Biochemist: The target is V-type proton ATPase subunit F from Neurospora crassa: MATSQADARDRQFLAVIGDEDSVTGLLLAGIGHVTAPPDSQKNFLVVDNKTDNAAIEAAFDRFTTERKDIGIVLINQHIADRIRHRVDTHTAAFPTVLEIPSKDHPYDPEKDSVLRRVRRLFGE

The starting nanobody is: QLQLVESGGGLVQAGGSLRLSCTASGSANLMGWFRQGPGKEREFVAVIIVAIGITYYVDSVKGRFTISRDNAKNTLYLQMNSLKSEDTAVYYCAAVSLPGVLSAYWGKGTRVTVSS

Folding the sequences together gives this model.
Amino acid sequence: MATSQADARDRQFLAVIGDEDSVTGLLLAGIGHVTAPPDSQKNFLVVDNKTDNAAIEAAFDRFTTERKDIGIVLINQHIADRIRHRVDTHTAAFPTVLEIPSKDHPYDPEKDSVLRRVRRLFGE
Amino acid sequence: QLQLVESGGGLVQAGGSLRLSCTASGSANLMGWFRQGPGKEREFVAVIIVAIGITYYVDSVKGRFTISRDNAKNTLYLQMNSLKSEDTAVYYCAAVSLPGVLSAYWGKGTRVTVSS
């Protein structure tokens, strides 16, 4: 518990894994960041039909495990479905993974423990 | 530090409607409502991702409650329709703000009593 609070203090950014429409909308709303040089990193991945599952998994692992400054990861549910095992085995309190709908893929709450993840964000 | 002030609670008859408000002193990434009924643990009600307007609800309020936000007034709302006695609770506004401390900020709550 004490480690969880220290981790939360260092986690300043949101990351997004999503289709072009979702990422574009979030970037326009100010969600999305490129860290400062020399190791500039994007806090987003745009997923299209050419993006294989290994690339999505690599981005997910980067945002959830390698980066220590990401507090929330937003991911389209239809993209999370492509890497469902990896998303479901992410048990750490931070970053919090939230699955979001897209224009063409409505949200299915039976595929996501959204209540549990939201409660964790609010310290419940 | 983010300050949250709720209002709009009161006494209402079952089947009625009530709108709660929460004014925030600054920006937040997520805002939501929790409630604590008599003798119960605090439970999640609804949340909104502020930047894109995506909402989530606990199953017991889906179709009856609507969370929304007025960006110009920096105010979060909870429209509660078809109220039931089990909706009686103190309702708390809550927020998560990034960057900074990834901790929830909480209002003091507003009381809602639903009578028969």
């Amino acid at each position: 518990m004490a480690t969880s609070q220290a981790d939360a203090r260092d986690r300043q950014f949101l990351a997004v894994i999503g289709d072009e429409d979702s990422v574009t909308g979030l970037l326009l709303a100010g969600i999305g960041h490129v860290t400062a040089p020399p190791d500039s990193q994007k806090n987003f991945l745009v997923v299209d039909n050419k993006t294989d599952n290994a690339a999505i998994e690599a981005a997910f692992d980067r945002f959830t495990t390698e980066r220590k400054d990401i507090g929330i990861v937003l991911i389209n549910q239809h993209i999370a479905d492509r890497i469902r095992h990896r998303v479901d085995t992410h048990t750490a309190a931070f970053p919090t993974v939230l699955e979001i709908p897209s224009k063409d893929h409505p949200y299915d709450p039976e595929k996501d423990s959204v209540l549990r993840r939201v409660r964790r964000l609010f310290g419940e | 530090q983010l300050q949250l002030v709720e209002s709009g609670g009161g006494l209402v008859q079952a089947g009625g409607s009530l709108r709660l408000s929460c004014t925030a002193s600054g920006s937040a990434n997520l805002m939501g409502w929790f409630r604590q009924g008599p003798g119960k643990e605090r439970e999640f009600v609804a949340v909104i991702i502020v930047a894109i307007g995506i909402t989530y609800y606990v199953d017991s309020v889906k179709g009856r409650f609507t969370i929304s936000r007025d960006n110009a007034k920096n105010t979060l709302y909870l429209q509660m329709n078809s109220l039931k006695s089990e909706d009686t609770a103190v309702y708390y506004c809550a927020a998560v703000s990034l960057p900074g401390v990834l901790s929830a900020y909480w209002g003091k709550g507003t009381r809602v009593t639903v009578s028969s």

Structural biologist: All structures and binding outcomes here are computed, not measured.

Biochemist: Numbering each chain sequentially, the first trial is A104→R in the binder's CDR3 loop, where alanine touches target F122. What happens?

Structural biologist: It is a better predicted binder and becomes the running best. Arginine lies against target L121, F122 and G123 and hydrogen-bonds to the backbone of R120 and L121. Reaching backbone oxygens at this helix end probably helps.

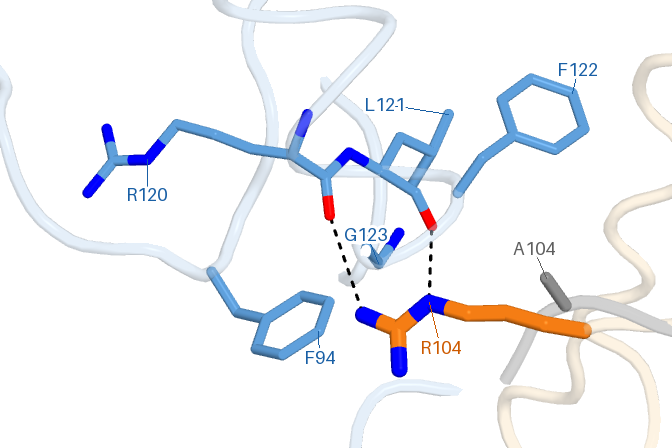
A104→R, old side chain gray and new orange, with target R120, L121 and F122 in blue. Here and below, any dashes link polar atoms that lie close in one sampled model; the text counts only contacts that most of the models share.

Biochemist: What about L98→Y in CDR3? Leucine contacts target Q12, L14 and I72.

Structural biologist: That gives a poorer predicted binder. Tyrosine meets target R11, G71, I72 and F94, hydrogen-bonding to the G71 backbone, which may not compensate for leaving Q12 and L14.

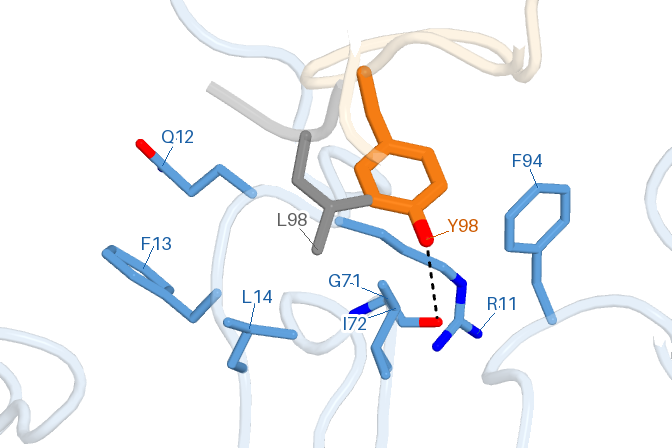
L98→Y with target Q12, L14, G71 and I72.

Biochemist: And V96→L, where valine rests on target L121 and F122?

Structural biologist: A far poorer predicted binder, with no reliable placement on the target. Perhaps the longer side chain cannot fit against this helix.

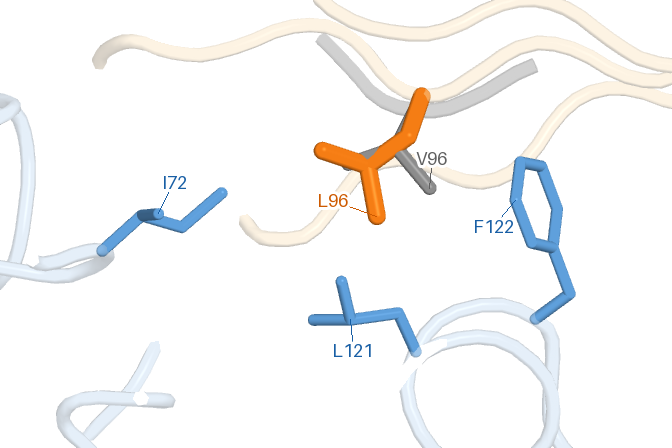
V96→L with target I72, L121 and F122.

Biochemist: Binder L102 touches target A8 and F94. How does L102→I fare?

Structural biologist: Predicted binding is about the same, so leucine stays. Isoleucine keeps both contacts and adds target R11, suggesting either hydrophobic shape fits.

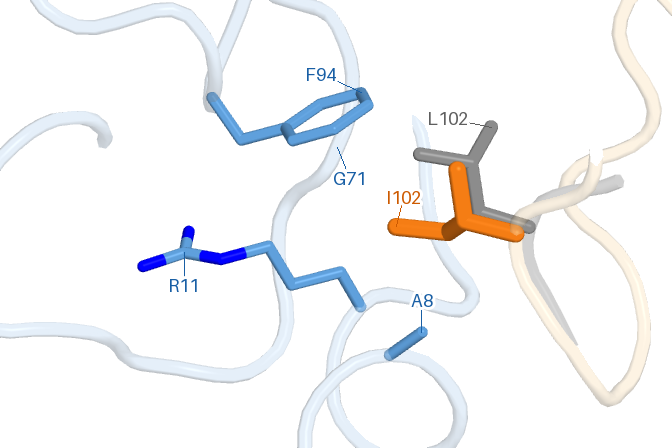
L102→I with target A8, R11 and F94.

Biochemist: In CDR2, I54 sits on target I100 and P101. What does I54→T do?

Structural biologist: The prediction hardly moves, and isoleucine stays. The smaller, polar threonine retains only target P101, so the I100 contact seems dispensable.

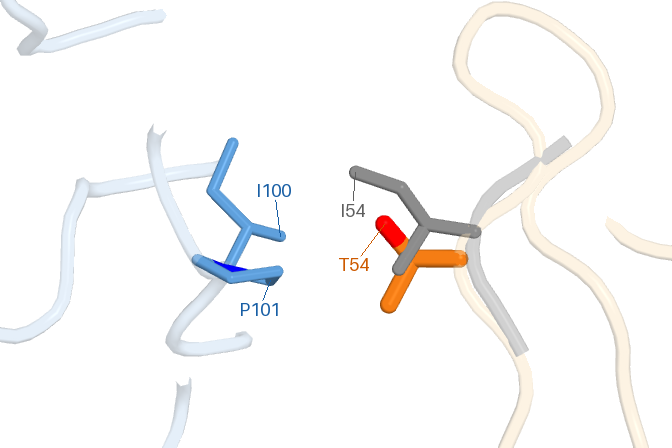
I54→T with target I100 and P101.

Biochemist: And L30→H in CDR1, where leucine touches target L121?

Structural biologist: This is a far poorer predicted binder, lacking a trustworthy pose. A polar ring probably suits these hydrophobic surroundings badly.

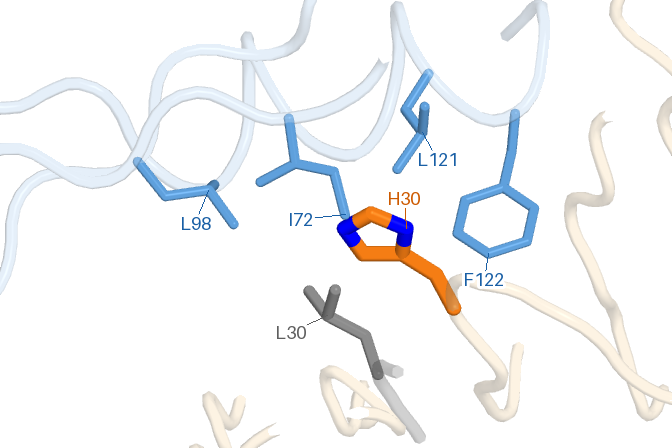
L30→H with target I72, L98 and L121.

Biochemist: What of I54→L, again replacing the isoleucine on target I100 and P101?

Structural biologist: It is a poorer predicted binder. Leucine touches the same residues, so the contacts don't explain why.

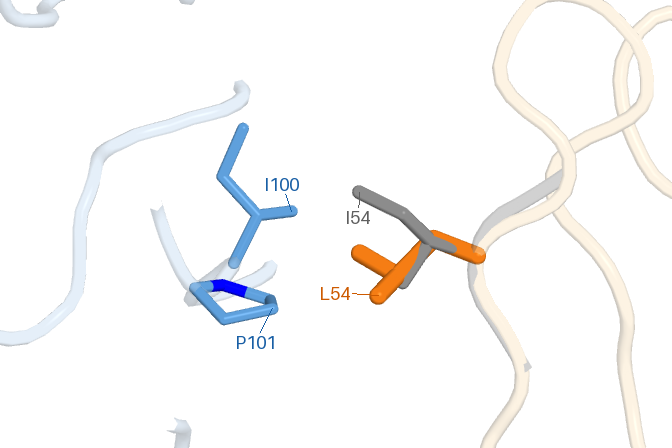
I54→L with target I100 and P101.

Biochemist: How about L98→S, replacing the leucine against target Q12, L14 and I72?

Structural biologist: The variant is a poorer predicted binder. Serine makes no lasting target contact, and several contacts shift elsewhere. It is probably too small and polar for this patch.

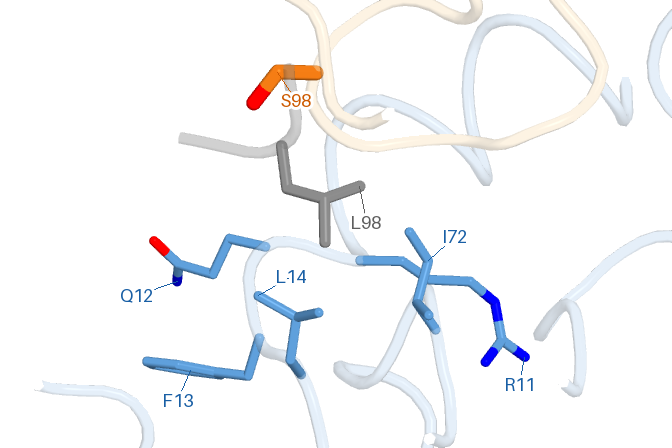
L98→S with target Q12, L14 and I72.

Biochemist: And L98→W, at that same leucine?

Structural biologist: It comes out roughly level in predicted binding, so leucine remains. Tryptophan spans target A8, R11, G71, I72 and F94 and hydrogen-bonds to the R11 backbone, while other contacts rearrange. Its broad ring may recover more of the lost packing than tyrosine does.

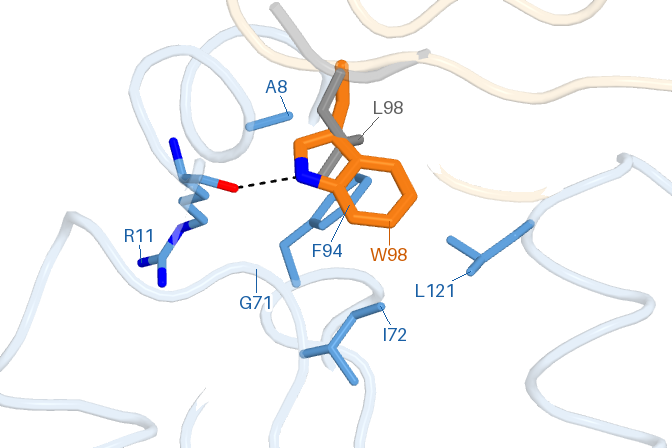
L98→W with target A8, R11 and F94, the old binder overlaid on the new pose.

Biochemist: Binder R104 bonds to the backbone of target R120 and L121 and touches L121 through G123. What does R104→V give?

Structural biologist: A far poorer predicted binder, with no dependable pose. Valine's side chain cannot make those hydrogen bonds, and its branching may also fit poorly.

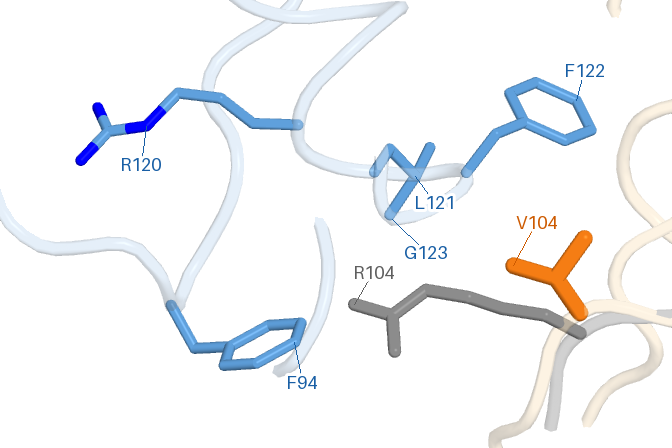
R104→V overlaid on the earlier design's pose, with target R120, L121 and F122.

Biochemist: G32, just after CDR1, only grazes target F122. What about G32→P?

Structural biologist: This makes a better predicted binder, the new running best. Proline presses against target V118 and F122, plausibly filling a gap beside the helix. Among other shifts, binder L30 moves from target L121 to target L98, which binder I49 now touches too.

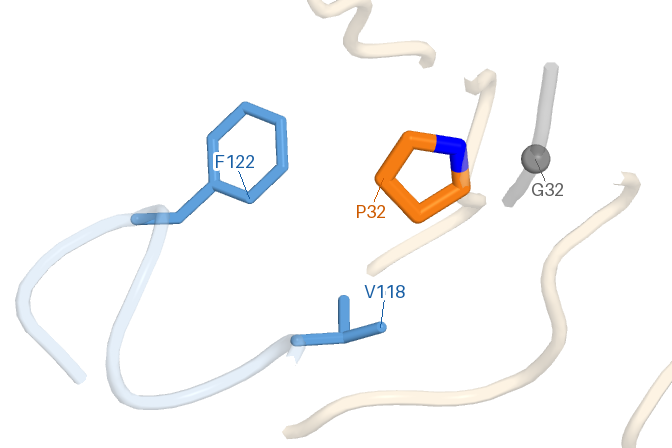
G32→P with target V118 and F122.

Biochemist: With proline present, R104 bonds to target L121's backbone and touches F122. How does R104→V fare here?

Structural biologist: Again it is a far poorer predicted binder that cannot be placed with confidence. Proline apparently cannot substitute for arginine's contribution.

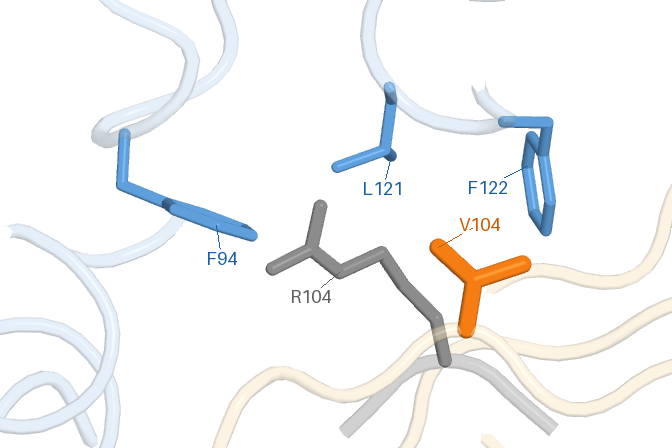
R104→V with target F94, L121 and F122.

Biochemist: And L30→V, now that this leucine rests on target L98?

Structural biologist: The result is a far poorer predicted binder. Valine merely brushes target I72, L98 and F122, while binder V47 loses target V118 and binder L98 loses target G71. Position 30 seems to need reach as well as hydrophobicity.

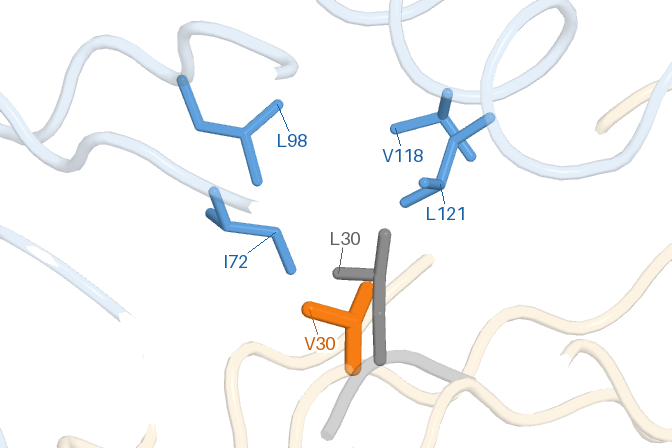
L30→V with target I72, L98 and V118.

Biochemist: In CDR3, V101 scarcely reaches target R9. What does V101→G do?

Structural biologist: It yields a far better predicted binder and becomes the running best. Glycine only skims target A8, R9, R11 and Q12, but binder L102 gains backbone-to-backbone hydrogen bonds with target A8 and R11, and contact with G71. Glycine's flexibility probably lets the loop settle closer.

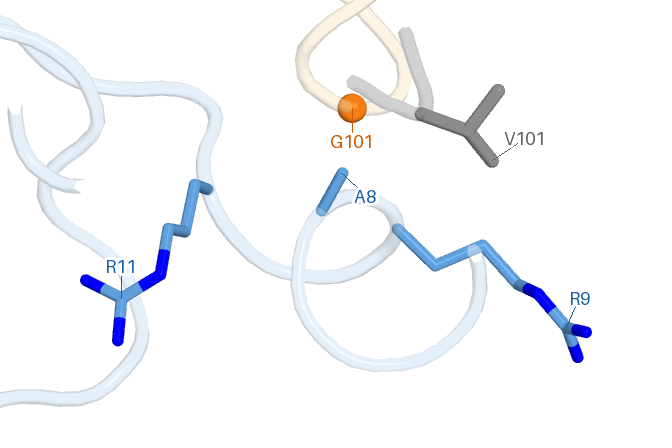
V101→G with target A8, R9 and R11, the old binder overlaid on the new pose.

Biochemist: What about A95→I at the base of CDR3, where alanine grazes target F122?

Structural biologist: That is a poorer predicted binder. Isoleucine still only grazes it, and binder F34 loses target E124. The extra bulk may disturb the binder's own packing.

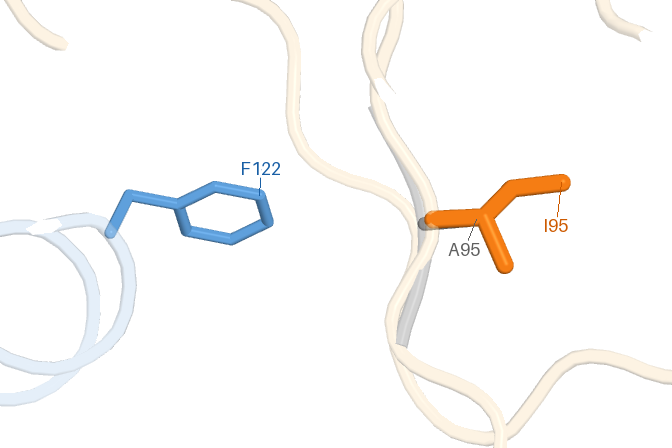
A95→I with target F122.

Biochemist: And Y105→F, where tyrosine hardly contacts target F122?

Structural biologist: Predicted binding is essentially unchanged, and tyrosine stays. Phenylalanine is just as peripheral, suggesting the hydroxyl matters little.

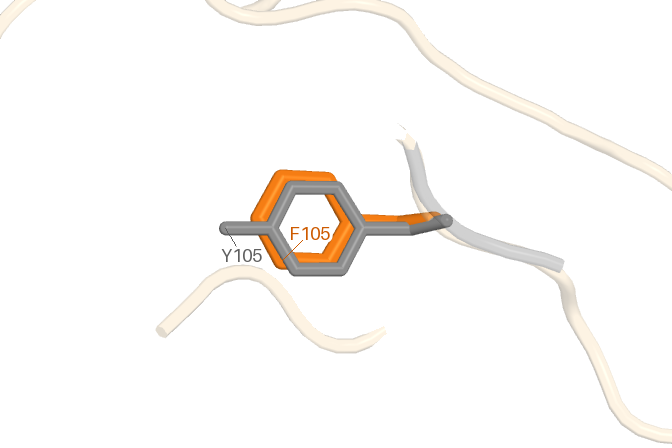
Y105→F, with no target residue near enough to draw.

Biochemist: With G101 present, R104 touches target F94, L121 and F122 and bonds to the L121 backbone. What does R104→V do in this setting?

Structural biologist: It is a poorer predicted binder, though the drop is smaller than before. Valine keeps only target F122, binder L98 loses target G71, and binder W106 loses target E124. The backbone bonds from binder L102 may cushion the loss.

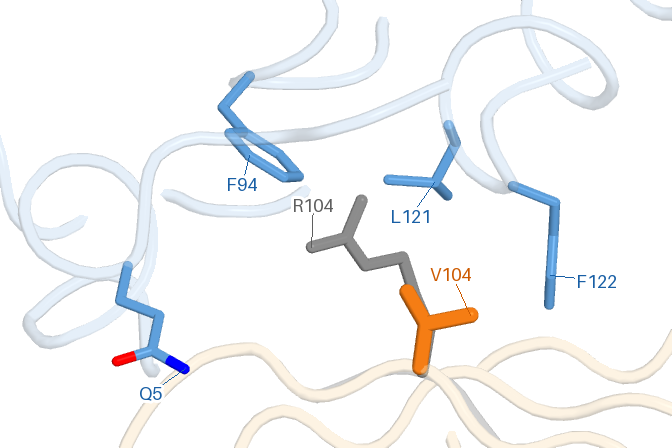
R104→V with target Q5, F94, L121 and F122.

Biochemist: How about G100→A, where glycine brushes target R9 and Q12?

Structural biologist: It is a comparable predicted binder, so glycine stays. Alanine brushes the same residues. Binder P99 gains a backbone hydrogen bond to target Q12 while binder R104 loses target F94, changes that may offset each other.

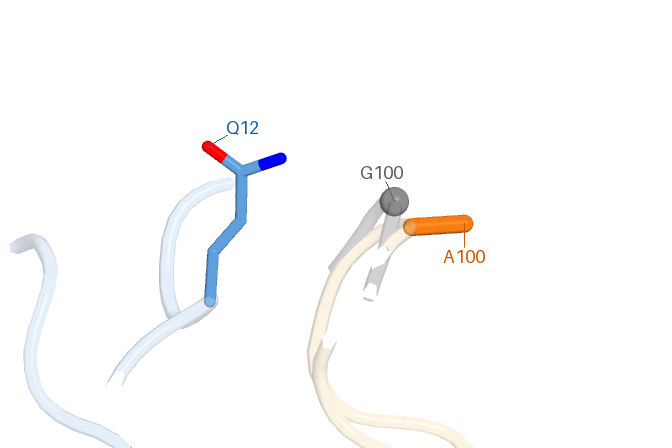
G100→A with target Q12.

Biochemist: Which design is best overall?

Structural biologist: The one carrying the mutations A104→R, G32→P and V101→G, a far better predicted binder than the start, with a confidently modelled interface: QLQLVESGGGLVQAGGSLRLSCTASGSANLMPWFRQGPGKEREFVAVIIVAIGITYYVDSVKGRFTISRDNAKNTLYLQMNSLKSEDTAVYYCAAVSLPGGLSRYWGKGTRVTVSS

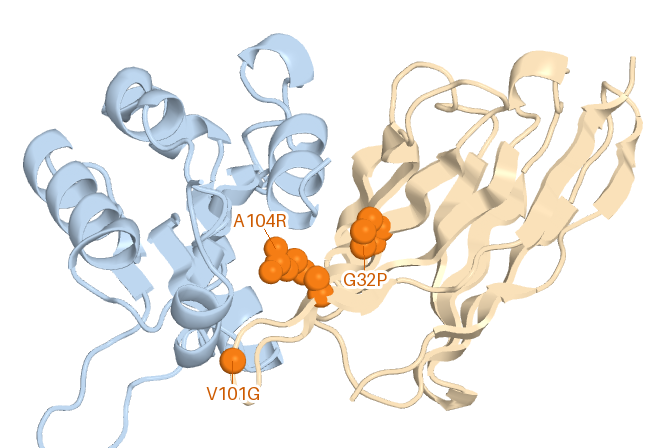
The final complex, target pale blue and binder pale orange, with side chains that differ from the start as orange spheres.

Biochemist: What does this target want from a binder?

Structural biologist: The predictions favor close hydrophobic packing on the target helix bearing L115, V118, L121 and F122, supplied by binder P32, F34, F44, V96 and W106. On the target's strands, they favor leucine at binder position 30, and leucine or tryptophan at 98.

Polar contacts border this core. Arginine at binder 104 reaches the helix backbone, and glycine at 101 appears to let L102 pair with the backbone of target A8 and R11. Binder R42 forms a salt bridge with target E124, and binder Y56 bonds to target E99's backbone, though no trial tests either.

In the binder, the predictions tolerate threonine at 54, alanine at 100, isoleucine at 102 and phenylalanine at 105. They disfavor added bulk at 95 or 96, histidine or valine at 30, leucine at 54, serine or tyrosine at 98, and valine at 104.